Biochemist: The target is the Ig-like V-type domain of human cytotoxic and regulatory T-cell molecule, and the binder is a nanobody.

Target sequence: SLTNHTETITVEEGQTLTLKCVTSLRKNSSLQWLTPSGFTIFLNEYPALKNSKYQLLHHSANQLSITVPNVTLQDEGVYKCLHYSDSVSTKEVKVIV

Starting nanobody: AVQLQASGGGFVQPGGSLRLSCAASGFTFSSYSMGWFRQAPGKEREFVSYIFPIGGSTYYEDSVKGRFTISRDNSKNTVYLQMNSLRAEDTATYYCAANVINRRRRWVDEYWGQGTQVTVSS

Co-folded model of the target and the binder:
């Protein structure tokens, strides 16, 4: 199952932030990263935000990891990874810049 | 033009019920996944519920499971959120969203409606 802890990551402005979401293997599952504002960054390997700096690092049946290069204060907030399988689980990552 | 119009919010006492509607146009509704999100003042937007197009698989955030029911009527291009046993912590602006994977463009098409306010207070 997805780790349900709220993780906190501190990153210096200008550095690259890595958001890693690792789950248990489930059949017919999907993984999704959301911005602090609730917008989809990636649904599985497919990006949703136009002209964004978000990059896919890795996608598999049980992992969705992305990067945010050149972070700024505007990148602060709680990012959420949703894992849809027989139910939904959420991992929260609080990012401090 | 894609439009999602959420409605049905209002003021209700704890324990009460509301049904939210989100009417959609400008896309092939039956192909899209639909969801509800909410945002309380001073807080970030959070996932509430989601419904897939095929088979109608539904998902709920833990705090609403058993109290809220998402459904869709493809003939009316509308998604609903039936909210029962409402609590003060359910107070928020509720937003509907639609998305679909565009495999040809390798992209997610995602659209958001304006919110409808739900206030649960004595």
């Amino acid at each position: 199952s997805l780790t349900n802890h709220t993780e906190t990551i501190t990153v210096e402005e200008g550095q690259t932030l890595t958001l890693k979401c690792v789950t248990s293997l489930r059949k017919n599952s999907s993984l999704q990263w959301l911005t602090p504002s609730g917008f989809t960054i990636f649904l599985n390997e497919y990006p949703a935000l136009k002209n964004s700096k978000y990059q896919l690092l890795h996608h598999s049946a049980n992992q969705l990891s992305i990067t945010v290069p050149n972070v700024t204060l505007q990148d602060e907030g709680v990012y959420k990874c949703l894992h849809y399988s027989d139910s939904v689980s959420t991992k929260e990552v609080k990012v401090i810049v | 033009a894609v439009q999602l119009q959420a409605s049905g919010g209002g003021f209700v006492q704890p324990g009460g019920s509301l049904r939210l509607s989100c009417a959609a146009s400008g896309f092939t509704f039956s192909s899209y996944s639909m969801g509800w999100f909410r945002q309380a003042p001073g807080k970030e937007r959070e996932f509430v519920s989601y419904i897939f197009p095929i088979g109608g698989s539904t998902y709920y955030e833990d705090s609403v499971k058993g109290r809220f029911t998402i459904s869709r009527d493809n003939s009316k291009n509308t998604v609903y959120l039936q909210m029962n046993s409402l609590r003060a912590e359910d107070t928020a602006t509720y937003y509907c969203a639609a998305n679909v994977i565009n495999r040809r463009r390798r992209w997610v098409d995602e659209y958001w409606g304006q919110g409808t306010q739900v206030t649960v207070s004595s």

Where is the site?

Structural biologist: It covers target strands bearing Leu43, Lys80 and Tyr84, along with loops including Pro36 to Thr40 and Glu45 to Lys50. Numbering is sequential along each chain, with no antibody scheme. All the structures and binding outcomes we discuss are computed predictions, not measurements.

Biochemist: The first trial is I101Y. Which binds more tightly, the variant or the starting baseline?

Structural biologist: Neither; they are predicted to be equivalent. In CDR3, tyrosine rests against the target's Leu43 and Tyr46, as isoleucine does. Binder Arg103 loses its hydrogen bond to target Tyr46, and binder Trp107 loses some contact, at no evident cost. The baseline stays.

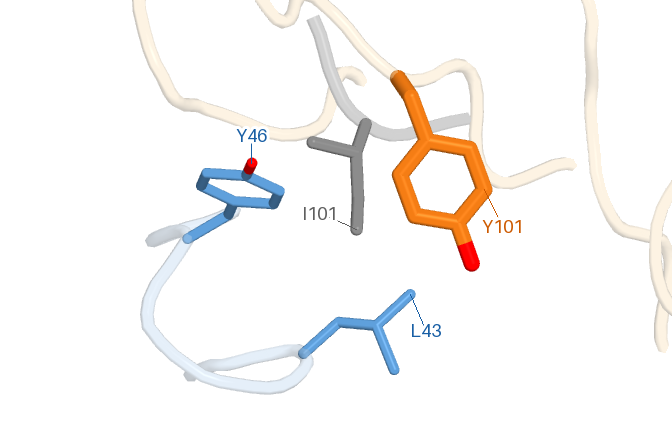
I101Y beside target Leu43 and Tyr46, with the old side chain gray, the new one orange and target residues blue. Here and below, any dashes link polar atoms that lie close in one sampled model; a bond that most other predictions lack is treated as absent in the text.

Biochemist: If S57R goes into CDR2, is the complex more or less stable?

Structural biologist: More stable, by prediction. Serine has no consistent partner, whereas arginine hydrogen-bonds to the backbone of target Ser85, presumably thanks to its longer reach. S57R joins the baseline.

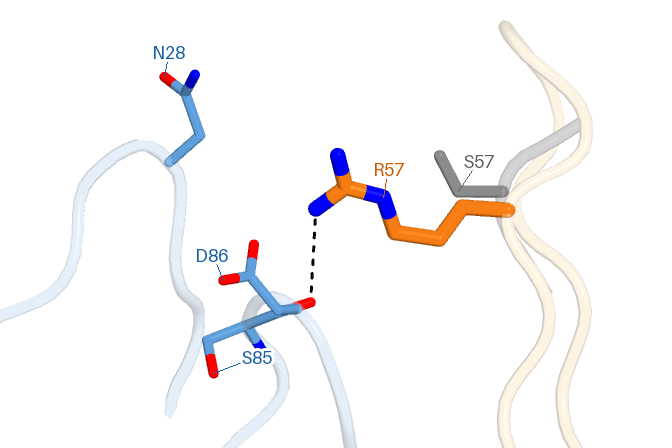
S57R with target Asn28, Ser85 and Asp86.

Biochemist: I'm tempted to drop I101M from the panel. Would I miss a better binder?

Structural biologist: No, drop it; predicted binding declines sharply. Methionine still meets target Leu43 and Tyr46, but the nanobody repositions, and its framework Glu44 leaves target Pro36 and Val78. Size alone is an unlikely cause, since tyrosine fits, and the local contacts don't explain the loss.

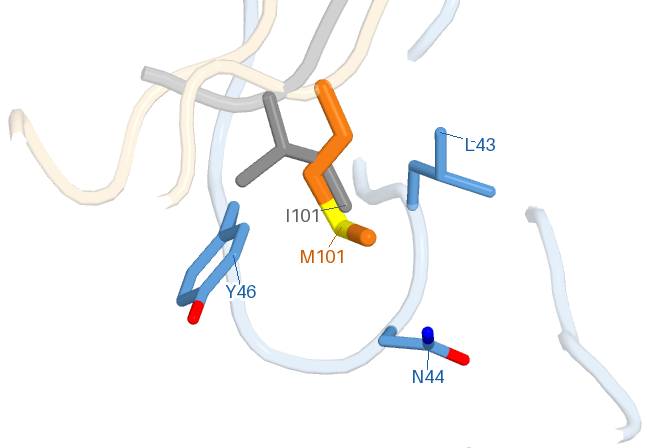
I101M with target Leu43, Asn44 and Tyr46.

Biochemist: What would you anticipate from E110H, in CDR3?

Structural biologist: A large decline in modelled binding. Glutamate lies against target Thr40 and hydrogen-bonds to both its backbone and its side chain. Histidine keeps the backbone bond and adds contact with target Phe39 and Ala48, but loses the side-chain bond. The binder also moves, again pulling its Glu44 off target Pro36 and Val78. The added contacts apparently cannot compensate.

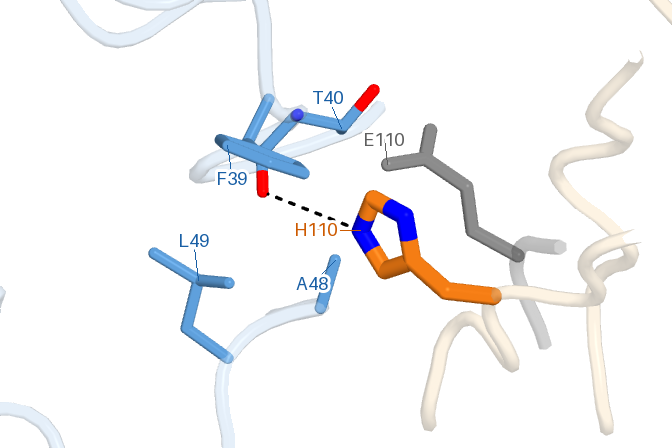
E110H with target Phe39, Thr40, Ala48 and Leu49.

Biochemist: Would I regret ordering R103V together with E110S?

Structural biologist: Probably; binding is predicted to get far worse. In CDR3, valine replaces arginine's hydrogen bond to target Tyr46 with nonpolar contact, while the short serine only grazes target Thr40 and Ala48, losing both of glutamate's hydrogen bonds. The salt bridge from binder Glu44 to target Lys80 also goes. I suspect position 110, but this trial doesn't separate the mutations.

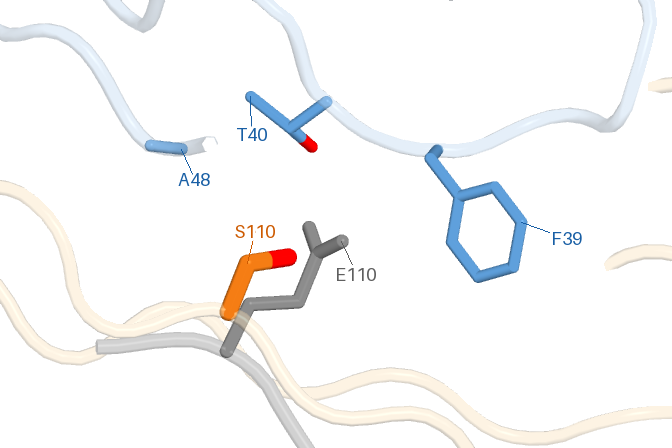
E110S with target Phe39, Thr40 and Ala48.

Biochemist: Choose one label for F52R: beneficial, detrimental or neutral.

Structural biologist: Beneficial, in the prediction, so it enters the baseline. This CDR2 phenylalanine sits against target Tyr84, whereas arginine merely brushes target Asn28. The contacts offer no clear reason for the gain.

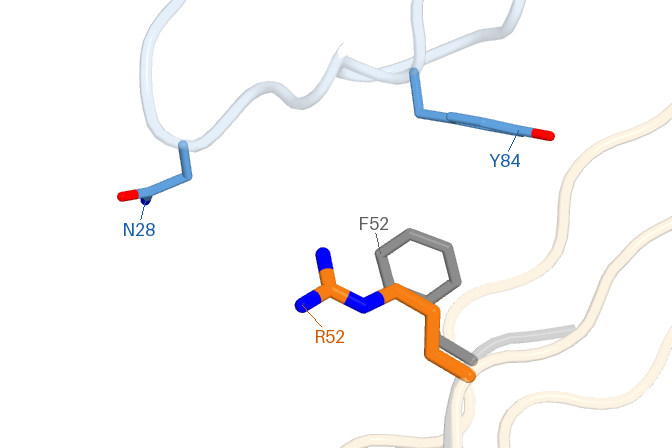
F52R with target Asn28 and Tyr84.

Biochemist: Between W107Y and that new baseline, which holds the target more tightly?

Structural biologist: They look equivalent in the model. The CDR3 tryptophan spreads across the target loop from Pro47 to Lys50, while the smaller tyrosine only skims target Tyr46 and Pro47. Binder Arg45 gains contacts with target Ser37, Gly38 and Lys80, which may offset that loss. The mutation isn't kept.

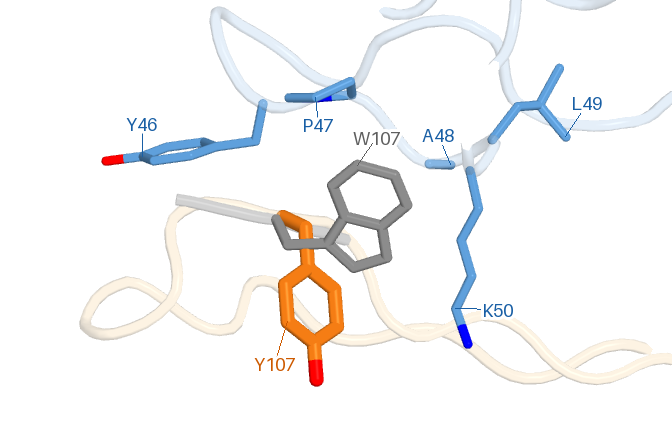
W107Y with target Tyr46 through Lys50.

Biochemist: Would Y59V, in CDR2, make the complex more or less stable?

Structural biologist: Much less stable, as computed. Tyrosine lies along target Tyr84, Ser85, Ser87 and Val88 and hydrogen-bonds to the Ser85 backbone. Valine retains only Ser87 and Val88 as partners, and binder Tyr50 also loses target Tyr84. Either the ring or its hydroxyl could be what matters.

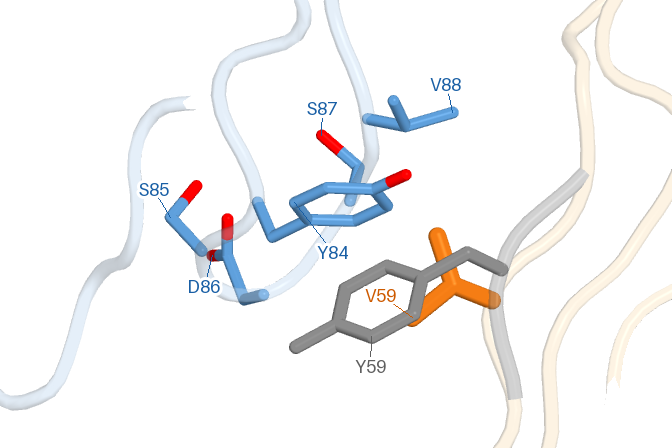
Y59V with target Tyr84 through Val88.

Biochemist: If I skip I101V, am I passing up an improvement?

Structural biologist: No, its predicted binding is about the same. One carbon shorter than isoleucine, valine keeps target Tyr46 but no longer reaches target Leu43, suggesting that this contact is dispensable. Isoleucine remains in the baseline.

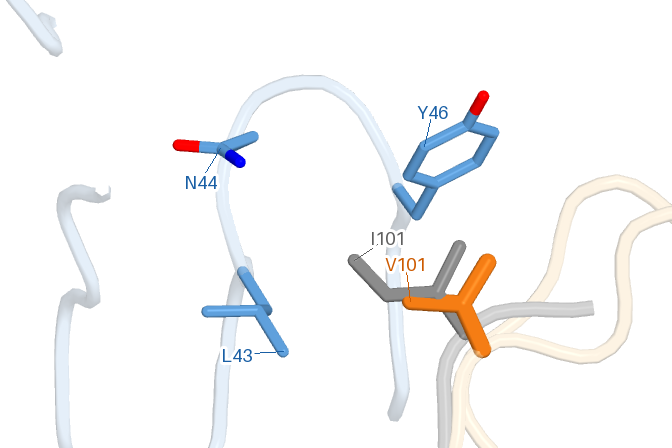
I101V with target Leu43, Asn44 and Tyr46.

Biochemist: What outcome do you expect for E110Q?

Structural biologist: A decline in predicted binding. Glutamine stays against target Thr40 and bonds to the backbones of target Thr40 and Ala48, but misses the threonine's hydroxyl. Histidine and serine miss it too. Since glutamine nearly matches glutamate in shape, I infer that the charged carboxylate, a stronger hydrogen-bond acceptor, suits this spot.

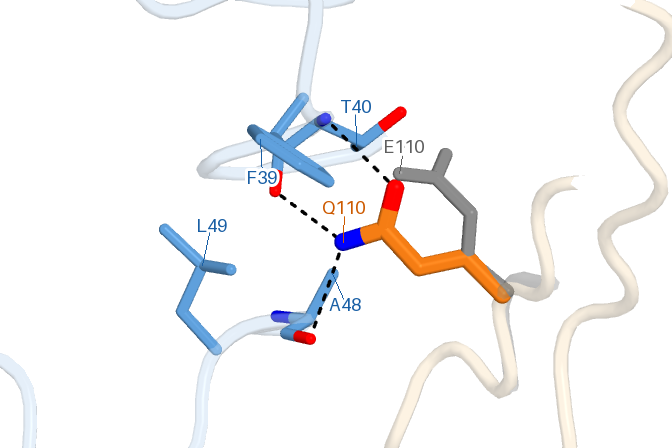
E110Q with target Phe39, Thr40, Ala48 and Leu49.

Biochemist: Is N99Y plus R103M an order I'd regret?

Structural biologist: Not really; modelled binding is essentially unchanged, and the baseline stands. Both CDR3 positions are marginal before and after: 99 lightly touches target Gln32 and Thr40, and 103 has only glancing contact with target Tyr46, even as arginine in this baseline. Gains and losses elsewhere may cancel.

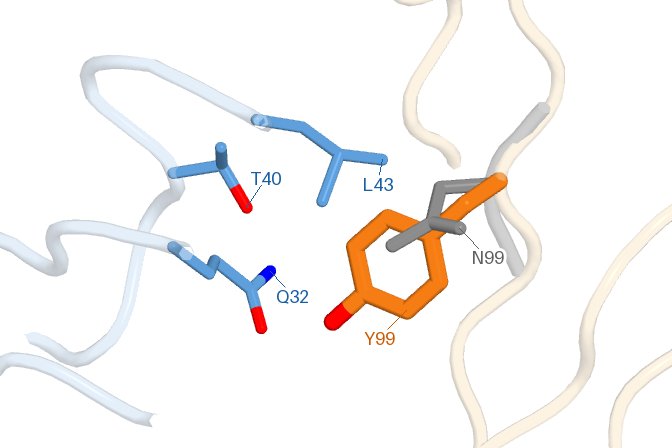
N99Y with target Gln32, Thr40 and Leu43.

Biochemist: Is R103F alone beneficial, detrimental or neutral?

Structural biologist: Neutral, by prediction, and it isn't adopted. Phenylalanine settles against target Tyr46, which arginine hardly reaches, but other contacts slip, including the close fit of binder Glu110 against target Thr40. More hydrophobic contact at 103 seems to bring no net benefit.

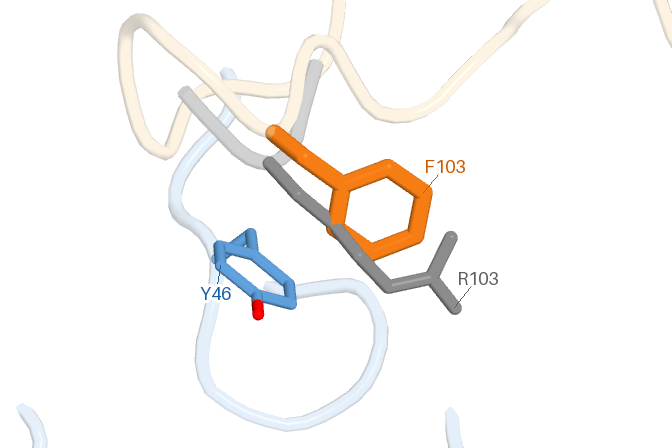
R103F with target Tyr46.

Biochemist: Compare Y59S with the baseline. Which binds more tightly?

Structural biologist: The baseline, by a wide predicted margin. Serine preserves the hydrogen bond to the backbone of target Ser85 and touches target Ser87, but gives up target Tyr84 and Val88. Binder Phe37 and Glu44 lose framework contacts too. Keeping the bond doesn't rescue the design, which points to the ring as tyrosine's important part.

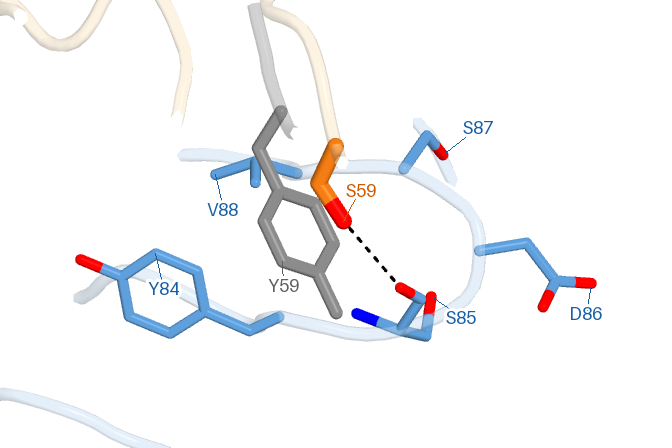
Y59S with target Tyr84 through Val88.

Biochemist: If R57S restores the original serine, does the complex gain or lose stability?

Structural biologist: It is computed to be about equally stable. In this baseline, arginine touches target Asp86 and bonds to its backbone, and serine loses both interactions. Binder Arg52 gains a hydrogen bond to target Ser30, perhaps compensating, so the earlier benefit at 57 may depend on context. The baseline keeps Arg57.

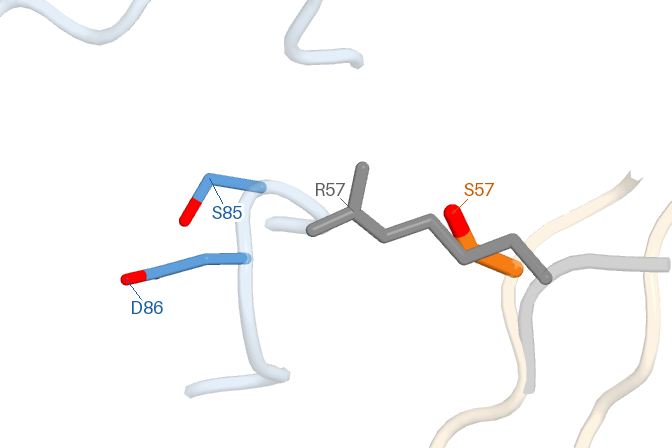
R57S with target Ser85 and Asp86.

Biochemist: Suppose I leave out G56D with W107F. Do I miss a better binder?

Structural biologist: Yes, keep it, though predicted binding improves only slightly. Neither glycine nor aspartate at CDR2 position 56 makes lasting contact with the target. At 107, phenylalanine covers target Pro47 through Lys50 just as tryptophan does. The contacts don't reveal which mutation helps, and both pass into the baseline.

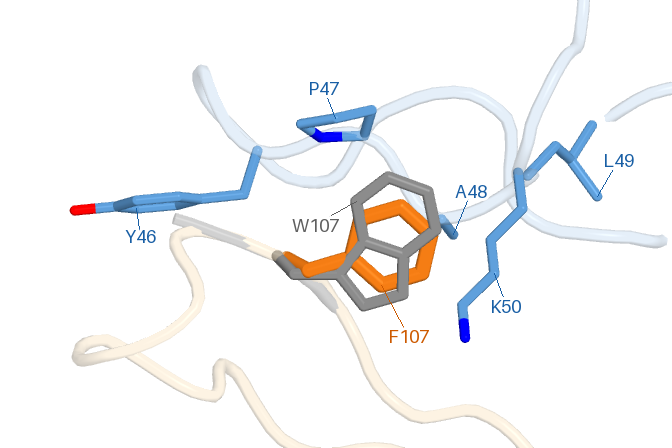
W107F with target Tyr46 through Lys50.

Biochemist: What do you anticipate for R105Q with R106V, both in CDR3?

Structural biologist: Weaker binding, according to the model. Glutamine removes a positive charge near target Lys50 and finds no regular partner, while valine leans on target Tyr46 as the arginine at 106 does. Relieving repulsion ought to help, so the contacts leave this decline unexplained, and neither mutation can be blamed alone.

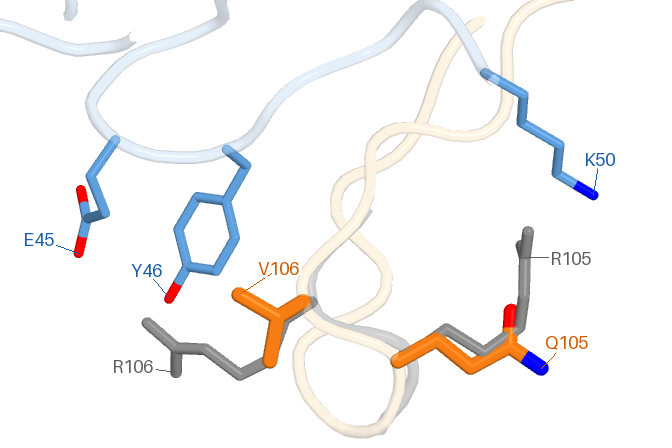
R105Q and R106V with target Glu45, Tyr46 and Lys50.

Biochemist: Binding-wise, would I be sorry to order R52T?

Structural biologist: Not really; expected binding is about the same, and arginine stays. In this baseline, neither residue engages the target consistently. The earlier gain from F52R may therefore owe more to removing phenylalanine than to adding arginine.

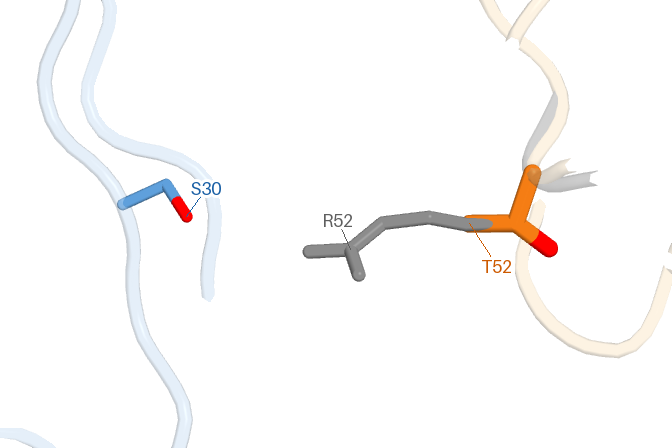
R52T with target Ser30.

Biochemist: Which label fits Y59F: beneficial, detrimental or neutral?

Structural biologist: Neutral, as predicted, so the baseline is unchanged. Phenylalanine loses the hydrogen bond to target Ser85 but still lies along target Tyr84, Ser87 and Val88. This complements the serine trial: the ring without the bond is tolerated, while the bond without the ring is not.

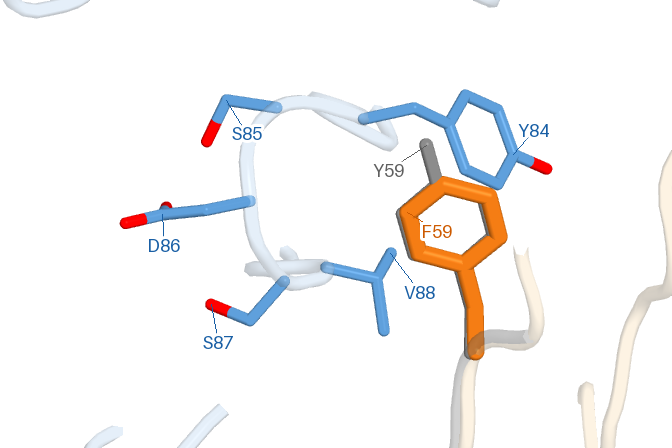
Y59F with target Tyr84 through Val88.

Biochemist: And which is the tighter binder, V108M or the baseline?

Structural biologist: The baseline, in the prediction. This CDR3 valine nestles against target Tyr46, Pro47 and Ala48, with a backbone-to-backbone bond to Pro47. Methionine keeps that bond, adds one to target Leu49 and reaches target Thr40. However, both it and binder Phe107 lose their close fit against target Pro47. The longer side chain may disturb how the loop sits.

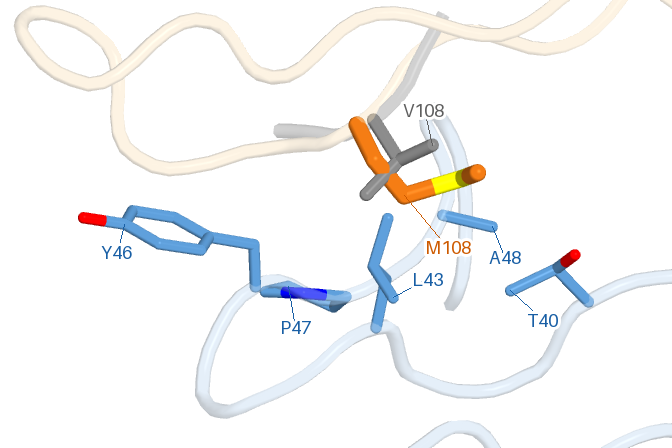
V108M with target Thr40, Leu43, Tyr46, Pro47 and Ala48.

Biochemist: Which design comes out best overall?

Structural biologist: The one carrying F52R, G56D, S57R and W107F. It is predicted to bind far better than the starting nanobody, and its interface is modelled with confidence.

Final sequence: AVQLQASGGGFVQPGGSLRLSCAASGFTFSSYSMGWFRQAPGKEREFVSYIRPIGDRTYYEDSVKGRFTISRDNSKNTVYLQMNSLRAEDTATYYCAANVINRRRRFVDEYWGQGTQVTVSS

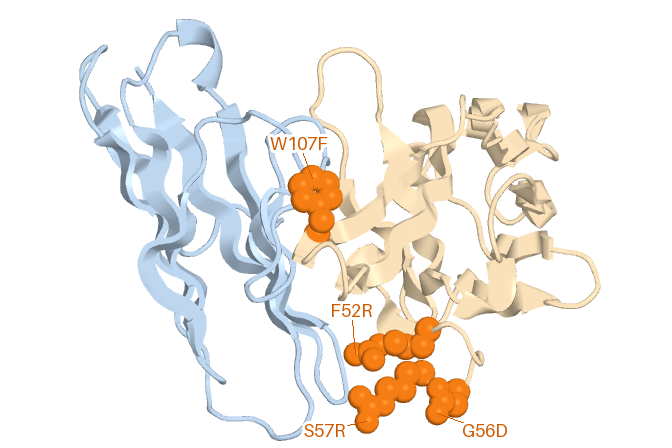
The whole final complex, with the target pale blue, the binder pale orange and the side chains that differ from the start as orange spheres.

Biochemist: So what does this target want from a binder?

Structural biologist: The predictions most clearly favor an aromatic ring at binder position 59, against target Tyr84, Ser87 and Val88, and glutamate at 110, bonded to both the backbone and the hydroxyl of target Thr40. Along the target loop from Tyr46 to Lys50, they favor a compact valine at binder position 108 and accept several aromatics at 107. Position 101 takes isoleucine, valine or tyrosine.

The framework also contributes: binder Glu44 pairs with target Lys80, and binder Phe37, Phe47 and Trp112 supply hydrophobic contact, though no trial mutates them. Binder positions 52, 57 and 103 look more permissive, with a polar residue apparently preferable to phenylalanine at 52.

The predictions argue against small residues at 59, replacing the glutamate at 110, methionine at 101 or 108, and the R105Q and R106V pair. They favor preserving the central contacts while varying the edges, where a design can improve even without an obvious new contact.